# Reading a glutaredoxin interface through minibinder substitutions

The target is a glutaredoxin, or possibly one domain of it. The binding site combines an exposed strand, a neighbouring loop rich in nonpolar side chains, and parts of the nearby helices.

Target sequence: MDVMDRIRQQVEENPVVIFMKGTPQFPMCGFSSRAAEALKRCEREFAYVNVLADQEVFQNLPRFADWPTFPQVYIDGELVGGCDITLELFENGELKKMVDEAHTRRAS

Starting minibinder, 85 residues: DNYDNMDVLVIFTFNFKDGSTRFISVGETMKIYKKYADKYAELSKYTENADEETFEKMLKELEELKKEDPKWVISVQKGGLGKER

Structure prediction before any mutation:
Amino acid sequence: MDVMDRIRQQVEENPVVIFMKGTPQFPMCGFSSRAAEALKRCEREFAYVNVLADQEVFQNLPRFADWPTFPQVYIDGELVGGCDITLELFENGELKKMVDEAHTRRAS
Amino acid sequence: DNYDNMDVLVIFTFNFKDGSTRFISVGETMKIYKKYADKYAELSKYTENADEETFEKMLKELEELKKEDPKWVISVQKGGLGKER
């Protein structure tokens, strides 16, 4: 499977996906850590891709997203943003709302 | 900035005969990594052409090592993707 098709499948088949350096259980970058923590606090399951383990995704996600940095958070198949935007949405309550709605839409 | 306290993430990549890939990620300190580095090198020899038995056996072995150090974190990713609940 082409890497671009794989990335598309990952973001479309999961209500919430974070592409990050490390894992939510063991983050390897402070930006990735903060974004993953915000998602944990939404209290819903989310998918993660550790780009340090997947070199094809690491090299190609910036081109797929037209977004040059990590982490990258996707909800309902759409890029929400990186660390700063994700944290802003968490602090104003919108991240939780988006995450809950994504799970509700996928449950049917 | 203590070198022995640096975070280390060890990644085992399992390539299955059907072309699928799984990862076992082990998070630990450099001190713990040094203790088990030779063991990790030995384990990494068995990740090509993996099957379920080999994967589960290796995961079980790593979980047993974790019991000796509760700061170890083990994560499994199937198809390049993991889940956090």
């Amino acid at each position: 499977m082409d890497v671009m098709d794989r990335i598309r499948q990952q973001v479309e088949e999961n209500p919430v996906v974070i592409f990050m350096k490390g894992t939510p259980q063991f983050p390897m970058c402070g930006f990735s850590s903060r974004a993953a923590e915000a998602l944990k606090r939404c209290e819903r399951e989310f998918a993660y891709v550790n780009v340090l383990a997947d070199q094809e995704v690491f090299q190609n996600l910036p081109r797929f997203a037209d977004w040059p940095t990590f982490p990258q958070v996707y909800i309902d198949g759409e890029l929400v943003g990186g660390c700063d935007i994700t944290l802003e949405l968490f602090e104003n309550g919108e991240l939780k709302k988006m995450v809950d709605e994504a799970h509700t839409r996928r449950a049917s | 900035d203590n070198y022995d306290n640096m975070d280390v993430l060890v990644i085992f990549t399992f390539n299955f005969k059907d072309g699928s890939t799984r990862f076992i990620s082990v998070g630990e300190t450099m001190k713990i990594y040094k203790k088990y580095a030779d063991k990790y090198a030995e384990l990494s020899k068995y990740t090509e052409n993996a099957d379920e038995e080999t994967f589960e056996k290796m995961l079980k072995e790593l979980e047993e090592l974790k019991k000796e150090d509760p700061k170890w974190v083990i994560s499994v990713q199937k198809g390049g993707l993991g889940k956090e609940r």

At the start, the binder's fourth strand forms backbone hydrogen bonds with target Phe46 and Tyr48, while its first and third strands meet the target loop around Phe26. All structures and binding effects described here are computed predictions, and none has been measured.

Each candidate makes one or two substitutions in the binder and is compared with the parent sequence, the best design up to that point.

## 1. What do valine 8 to alanine and glutamate 28 to isoleucine do?

Result: The pair is expected to make little difference, and the parent sequence stays. These positions, on the binder's first and second strands, only graze target Phe26 before and after, which may explain why a smaller side chain and a lost charge are tolerated.

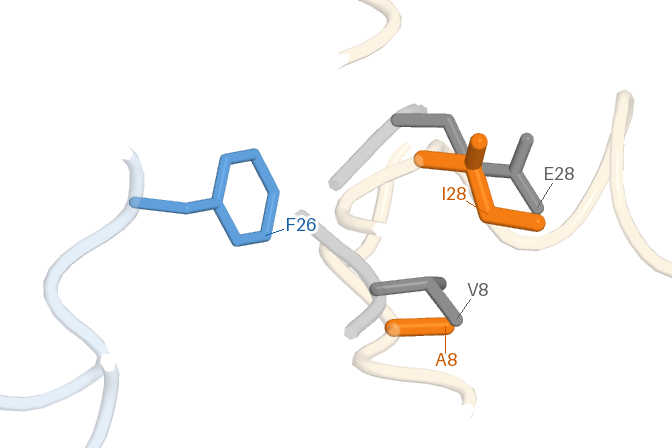
Valine 8 to alanine and glutamate 28 to isoleucine beside target Phe26, with old side chains gray, new ones orange and target residues blue. In every panel, a dashed line is a polar contact in that particular model; the description keeps to bonds found in a majority of the models.

## 2. How about glutamate 28 to leucine with leucine 81 to arginine?

Result: This candidate is expected to hurt binding and is dropped. Binder Glu28 is peripheral, but Leu81, on the fourth strand, rests against target Gln10 and Ala47. The variant cannot be placed reliably. A long, charged arginine may suit that patch poorly, though neither substitution is tested alone.

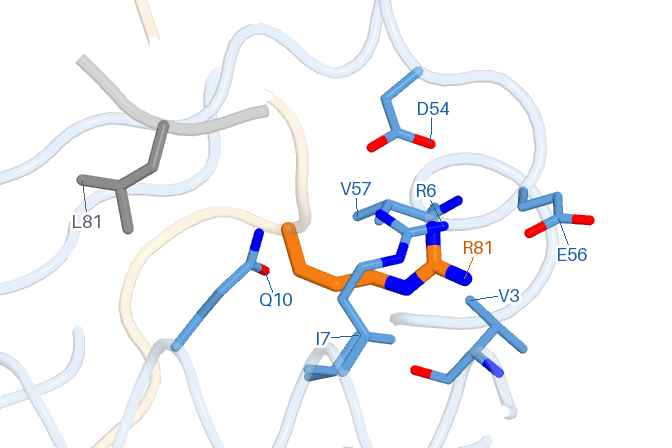
Leucine 81 to arginine, overlaid on the parent's pose near target Arg6, Gln10 and Asp54.

## 3. What follows from isoleucine 11 to histidine and glutamate 84 to aspartate?

Result: Together they are expected to hurt, so neither is kept. Binder Ile11, on the first strand, touches target Ala53. Binder Glu84, on the fourth, lies against target Pro24, Lys40, Phe46 and Tyr48 and hydrogen-bonds to Gln25. The new contacts are uncertain, and either histidine's polarity or aspartate's shorter reach could be responsible.

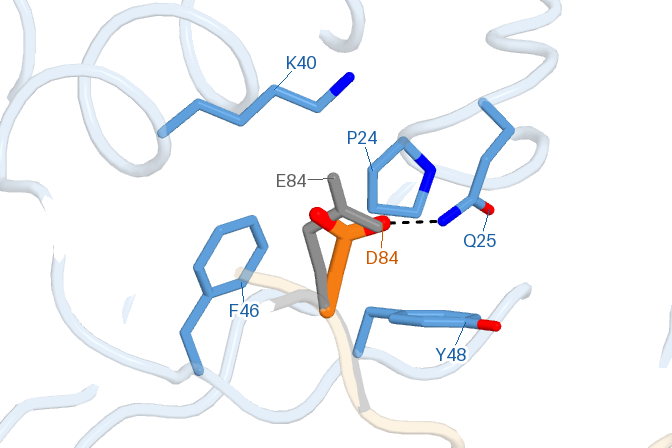
Glutamate 84 to aspartate among target Pro24, Gln25, Lys40, Phe46 and Tyr48.

## 4. What does leucine 9 to phenylalanine do?

Result: Phenylalanine is expected to hurt, and leucine stays. On the binder's first strand, Leu9 nestles against target Phe26 and Met28. The variant has no dependable binding geometry, perhaps because a broad, rigid ring fits badly against this loop.

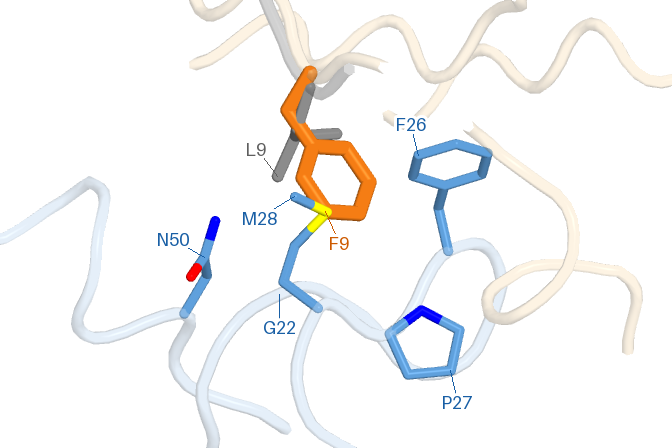
Leucine 9 to phenylalanine, overlaid on the parent's pose beside target Gly22, Phe26 and Met28.

## 5. How does glutamine 77 to lysine fare?

Result: The substitution is expected to hurt and is set aside. Binder Gln77, on the third strand, leans on target Tyr48, while lysine's placement is unresolved. Trading a neutral amide for a positive charge may spoil the fit beside that ring.

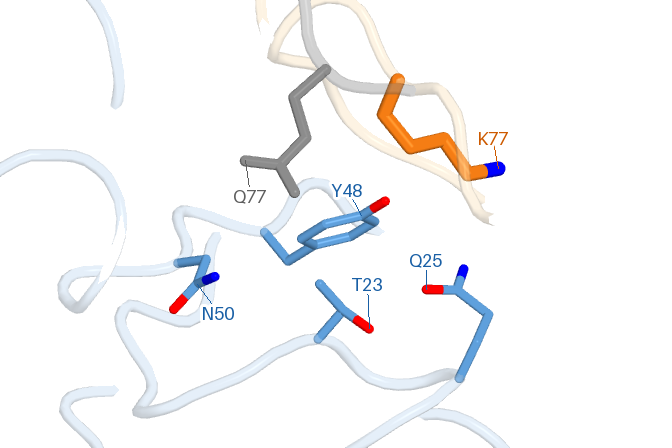
Glutamine 77 to lysine, superimposed on the parent's pose near target Thr23, Tyr48 and Asn50.

## 6. What about leucine 9 to valine with serine 75 to alanine?

Result: This combination is expected to hurt, leaving the parent sequence in place. Binder Leu9 contacts target Phe26 and Met28, and Ser75, on the binder's third strand, hydrogen-bonds to target Gln25. Valine has less reach and alanine lacks the hydroxyl. Either loss could matter, but no trustworthy complex emerges.

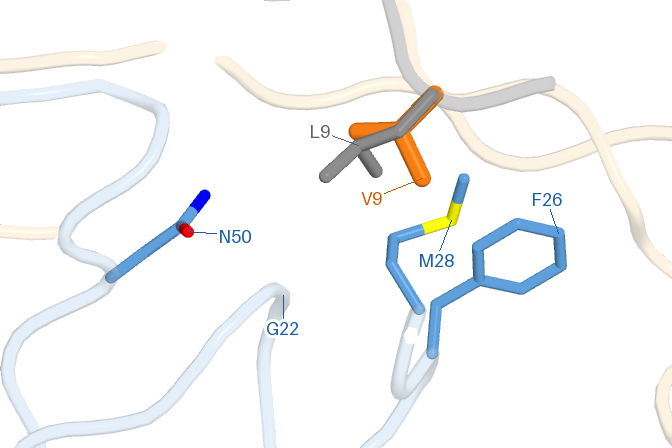
Leucine 9 to valine, overlaid on the parent's pose beside target Phe26 and Met28.

## 7. What is the effect of glycine 27 to aspartate?

Result: Aspartate is expected to hurt and is not retained. Binder Gly27, on the second strand, only brushes target Phe26, and the variant's position is unclear. So faint a contact explains little, although there may be no room for a side chain.

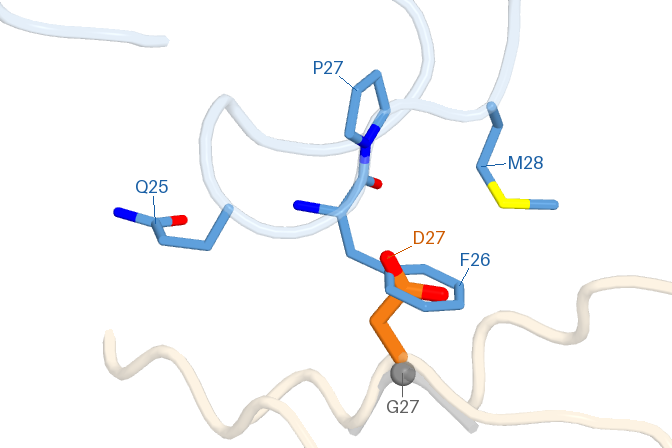
Glycine 27 to aspartate, superimposed on the parent's pose near target Gln25, Phe26, Pro27 and Met28.

## 8. What does glutamate 84 to valine do?

Result: Valine is expected to help and enters the parent sequence. Binder Val84 keeps the contacts with target Pro24, Phe46 and Tyr48, along with the backbone hydrogen bond to Phe46. It gives up target Lys40 and the hydrogen bond to Gln25, and binder Lys83 loses its salt bridge to target Glu45. A compact, nonpolar residue that favors strands apparently suits these rings well enough to outweigh the polar losses.

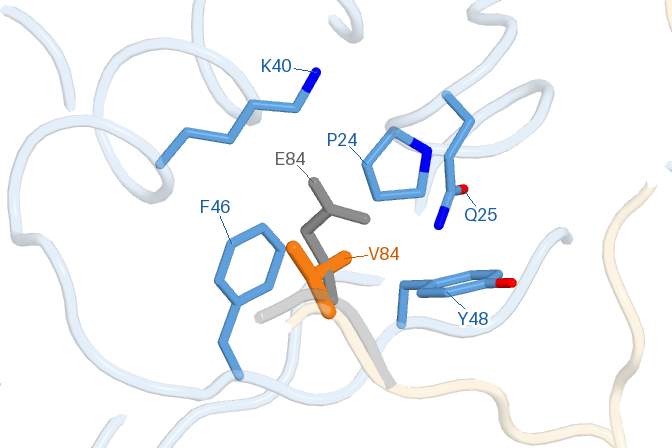
Glutamate 84 to valine among target Pro24, Gln25, Lys40, Phe46 and Tyr48.

## 9. How about leucine 9 to methionine with leucine 81 to isoleucine?

Result: The pair is expected to help, and both carry forward. Binder Met9 retains target Phe26 and Met28 and also reaches Gly22. Binder Ile81 holds target Gln10 and Ala47 but loses Val49, which leucine touches in the parent, while binder Ser75 gains contact with target Thr23. Flexible methionine may follow the loop more closely, and branched isoleucine may steady its strand, but their contributions cannot be separated.

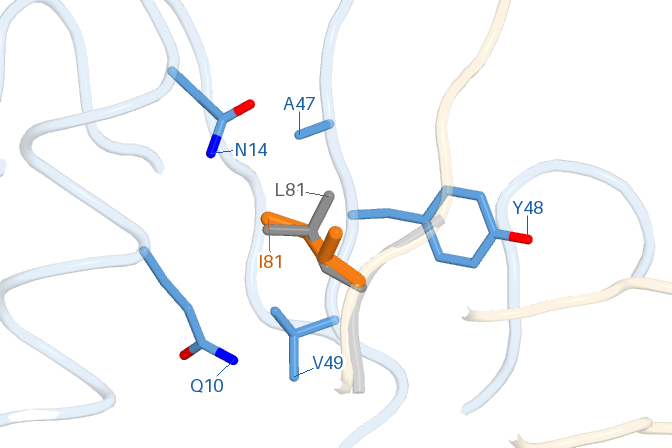
Leucine 81 to isoleucine beside target Gln10, Ala47 and Val49.

## 10. What follows from glycine 80 to asparagine?

Result: This is expected to hurt badly, so glycine remains. Binder Gly80 sits in the loop before the fourth strand, skimming target Gln10, Tyr48 and Val49. Asparagine leaves the binding arrangement uncertain. The turn may need a backbone shape or a tight clearance that glycine allows.

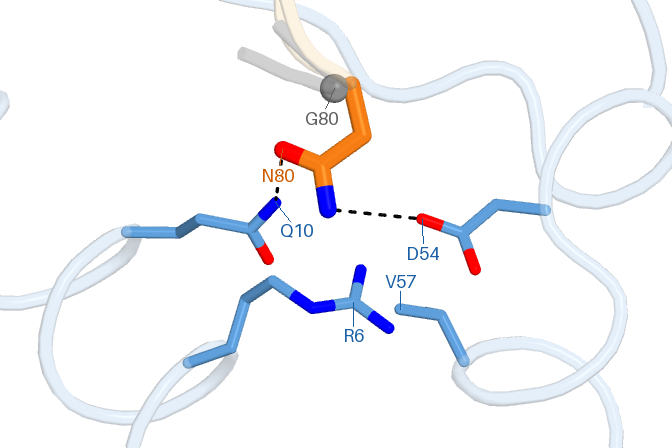
Glycine 80 to asparagine near target Arg6, Gln10, Asp54 and Val57.

## 11. How does glutamine 77 to glycine fare?

Result: The candidate is expected to hurt severely and is discarded. Glycine removes the binder side chain that meets target Tyr48 and may loosen the strand, and the complex is no longer reliably modelled. Since lysine also fares poorly, glutamine's particular shape and amide seem to matter.

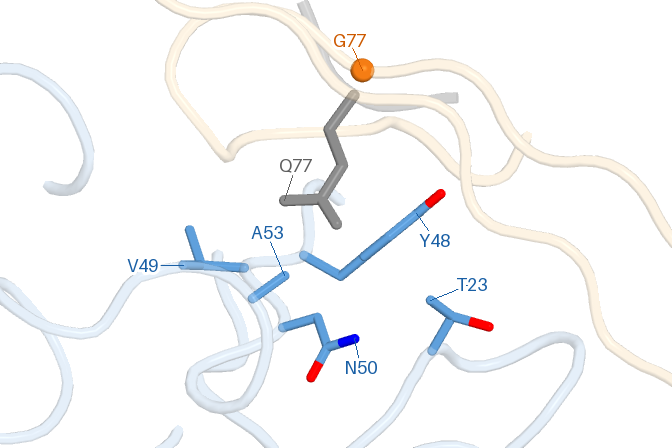
Glutamine 77 to glycine near target Thr23, Tyr48 and Asn50.

## 12. What does glycine 27 to alanine do?

Result: Alanine is expected to hurt greatly, and the parent sequence stands. Binder Gly27's glancing contact with target Phe26 does not explain this, and the variant has no clear placement. With both aspartate and alanine disfavored, space or backbone geometry is a likelier constraint than charge alone.

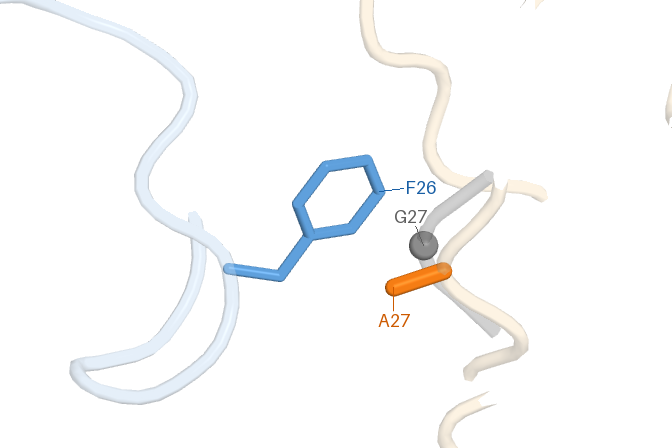
Glycine 27 to alanine beside target Phe26.

## 13. What is the effect of isoleucine 81 to threonine?

Result: It is expected to hurt by a wide margin, so isoleucine stays. Binder Ile81 covers target Gln10 and Ala47, whereas threonine's contacts cannot be assigned. Threonine keeps the branching but is smaller and more polar, suggesting that nonpolar bulk matters here.

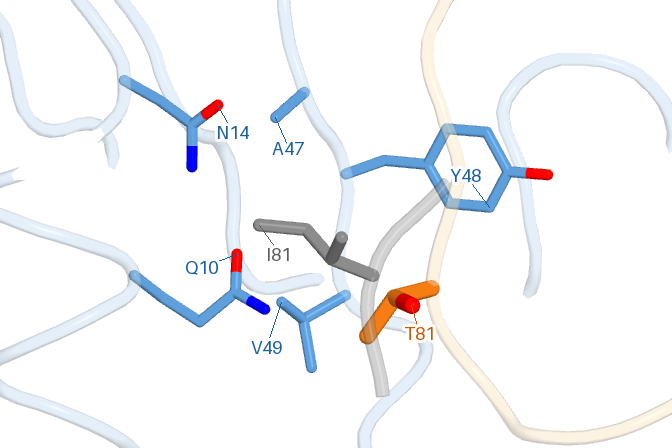
Isoleucine 81 to threonine beside target Gln10, Asn14 and Ala47.

## 14. What about lysine 71 to threonine?

Result: The expected effect is neutral, and the substitution is not adopted. Lys71, in a binder loop, makes only marginal contact with target Phe26, and threonine makes no lasting contact. The interface seems to depend little on this lysine.

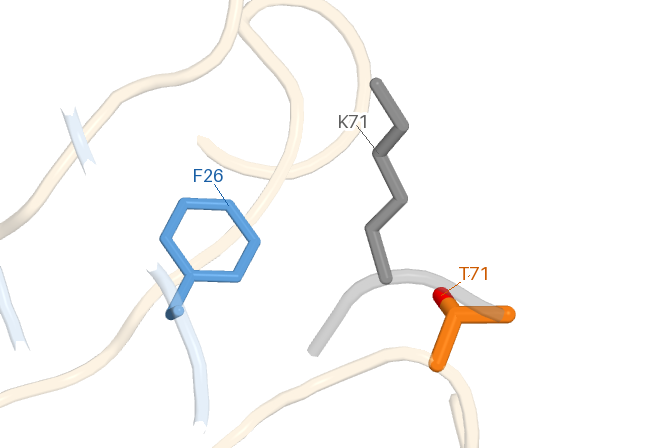
Lysine 71 to threonine near target Phe26.

## 15. What do methionine 9 to asparagine and serine 75 to glutamine do?

Result: Together they are expected to hurt substantially, and both are dropped. Binder Met9 fits against target Gly22, Phe26 and Met28, with binder Ser75 against target Thr23. The variant yields no convincing arrangement. Asparagine may be too short and polar for the loop, glutamine may crowd it, or both.

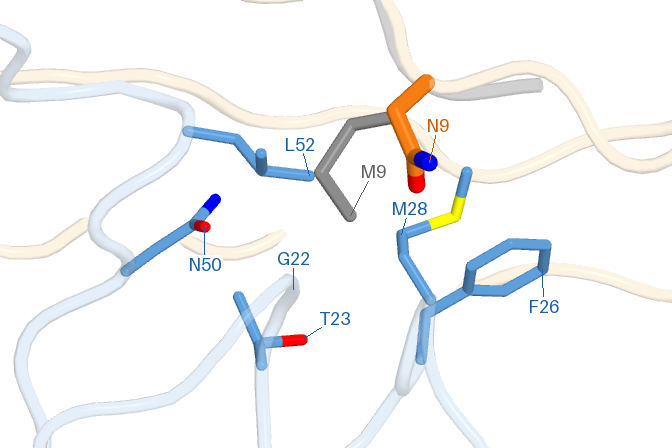
Methionine 9 to asparagine, overlaid on the parent's pose near target Gly22, Phe26 and Met28.

## 16. How do aspartate 7 to lysine and glycine 79 to asparagine fare?

Result: This candidate is expected to help and becomes the parent sequence. On the binder's first strand, Asp7 touches target Phe26. Lys7 keeps that contact, adds target Met28 and hydrogen-bonds to the backbone of Pro27. Binder loop position 79 grazes target Gln10 either way, and binder Ser75 loses its contact with target Thr23. Lysine's long carbon chain and terminal amine offer a plausible explanation, but asparagine may contribute too.

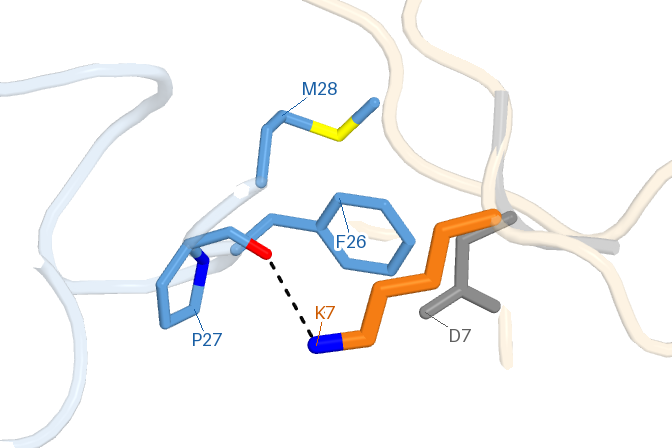
Aspartate 7 to lysine beside target Phe26, Pro27 and Met28.

## 17. What follows from tryptophan 72 to isoleucine?

Result: Isoleucine is expected to help and is carried forward. Neither residue at this binder loop position touches the target consistently, so contacts do not explain the gain. An effect on the binder's own shape is possible.

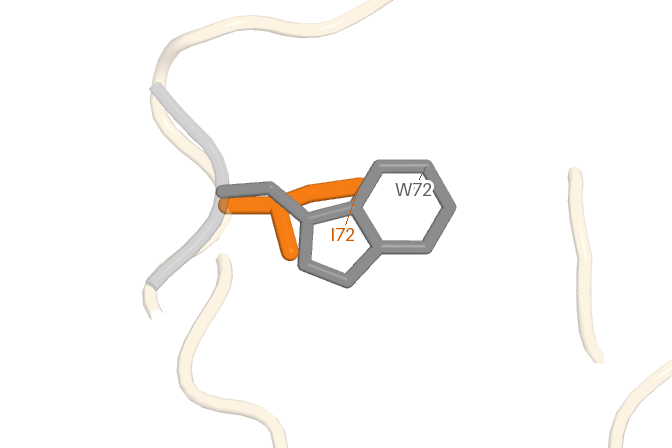
Tryptophan 72 to isoleucine, with no target residue close enough to draw.

## 18. What does phenylalanine 23 to threonine do?

Result: The substitution is expected to help, and it joins the parent sequence. Binder Phe23, on the second strand, presses against target Ala53, which threonine scarcely reaches. Reduced contact does not itself explain the gain, though a smaller, strand-favoring residue might let its neighbours settle better.

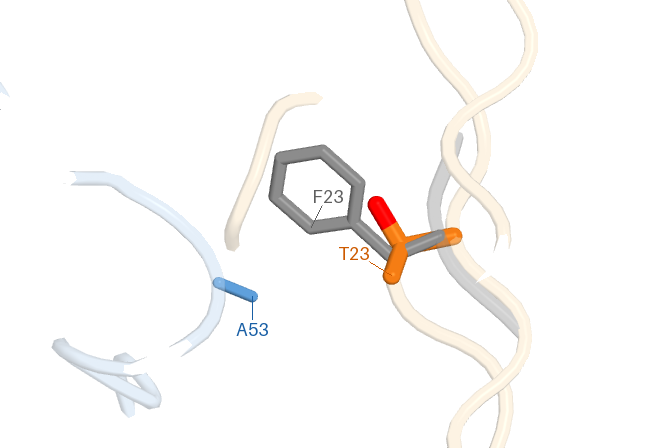
Binder phenylalanine 23 to threonine beside target Ala53.

## 19. How does valine 8 to phenylalanine fare?

Result: No appreciable change is expected, and valine stays. Either residue on the binder's first strand only skims target Phe26 and Met28. Alanine is also tolerated in candidate 1, so size seems unimportant here.

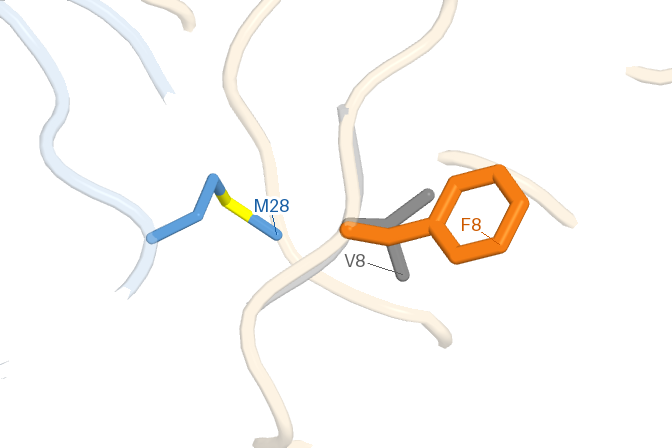
Valine 8 to phenylalanine near target Met28.

## What this target wants from a binder

The best design is candidate 18, which is predicted to be far better than the start. It carries Lys7, Met9, Thr23, Ile72, Asn79, Ile81 and Val84, and its interface is modelled with confidence.

Final sequence: DNYDNMKVMVIFTFNFKDGSTRTISVGETMKIYKKYADKYAELSKYTENADEETFEKMLKELEELKKEDPKIVISVQKNGIGKVR

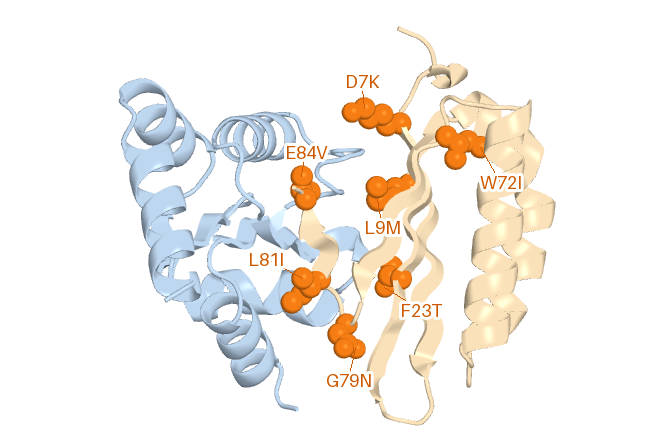
The final complex, with the target pale blue, the binder pale orange and side chains that differ from the start as orange spheres.

The predictions favor a binder that pairs with the target's strand, through backbone hydrogen bonds from binder Gly82 to target Tyr48 and from binder Val84 to target Phe46. Branched, nonpolar side chains suit this stretch, with binder Ile81 against target Gln10 and binder Val84 against target Pro24, Phe46 and Tyr48. Binder Gln77 supplies a neutral amide that both touches and hydrogen-bonds to target Tyr48.

At the target's Phe26 and Met28 loop, the predictions favor long, flexible side chains, binder Lys7 and Met9, although each arrives alongside another substitution. Nonpolar residues complete the interface, with binder Val73 against target Gln25 and Phe26, and binder Ile11 against target Leu52 and Ala53. For less evident reasons, the binder also does better with threonine at 23 and isoleucine at 72 than with the original aromatics.

The predictions argue against replacing binder Gly27 or Gly80, putting phenylalanine at 9, exchanging Gln77 for lysine or glycine, making 81 polar, or leaving an acid at 84. Shorter side chains at 9 also look unfavorable, though that evidence comes only from paired substitutions.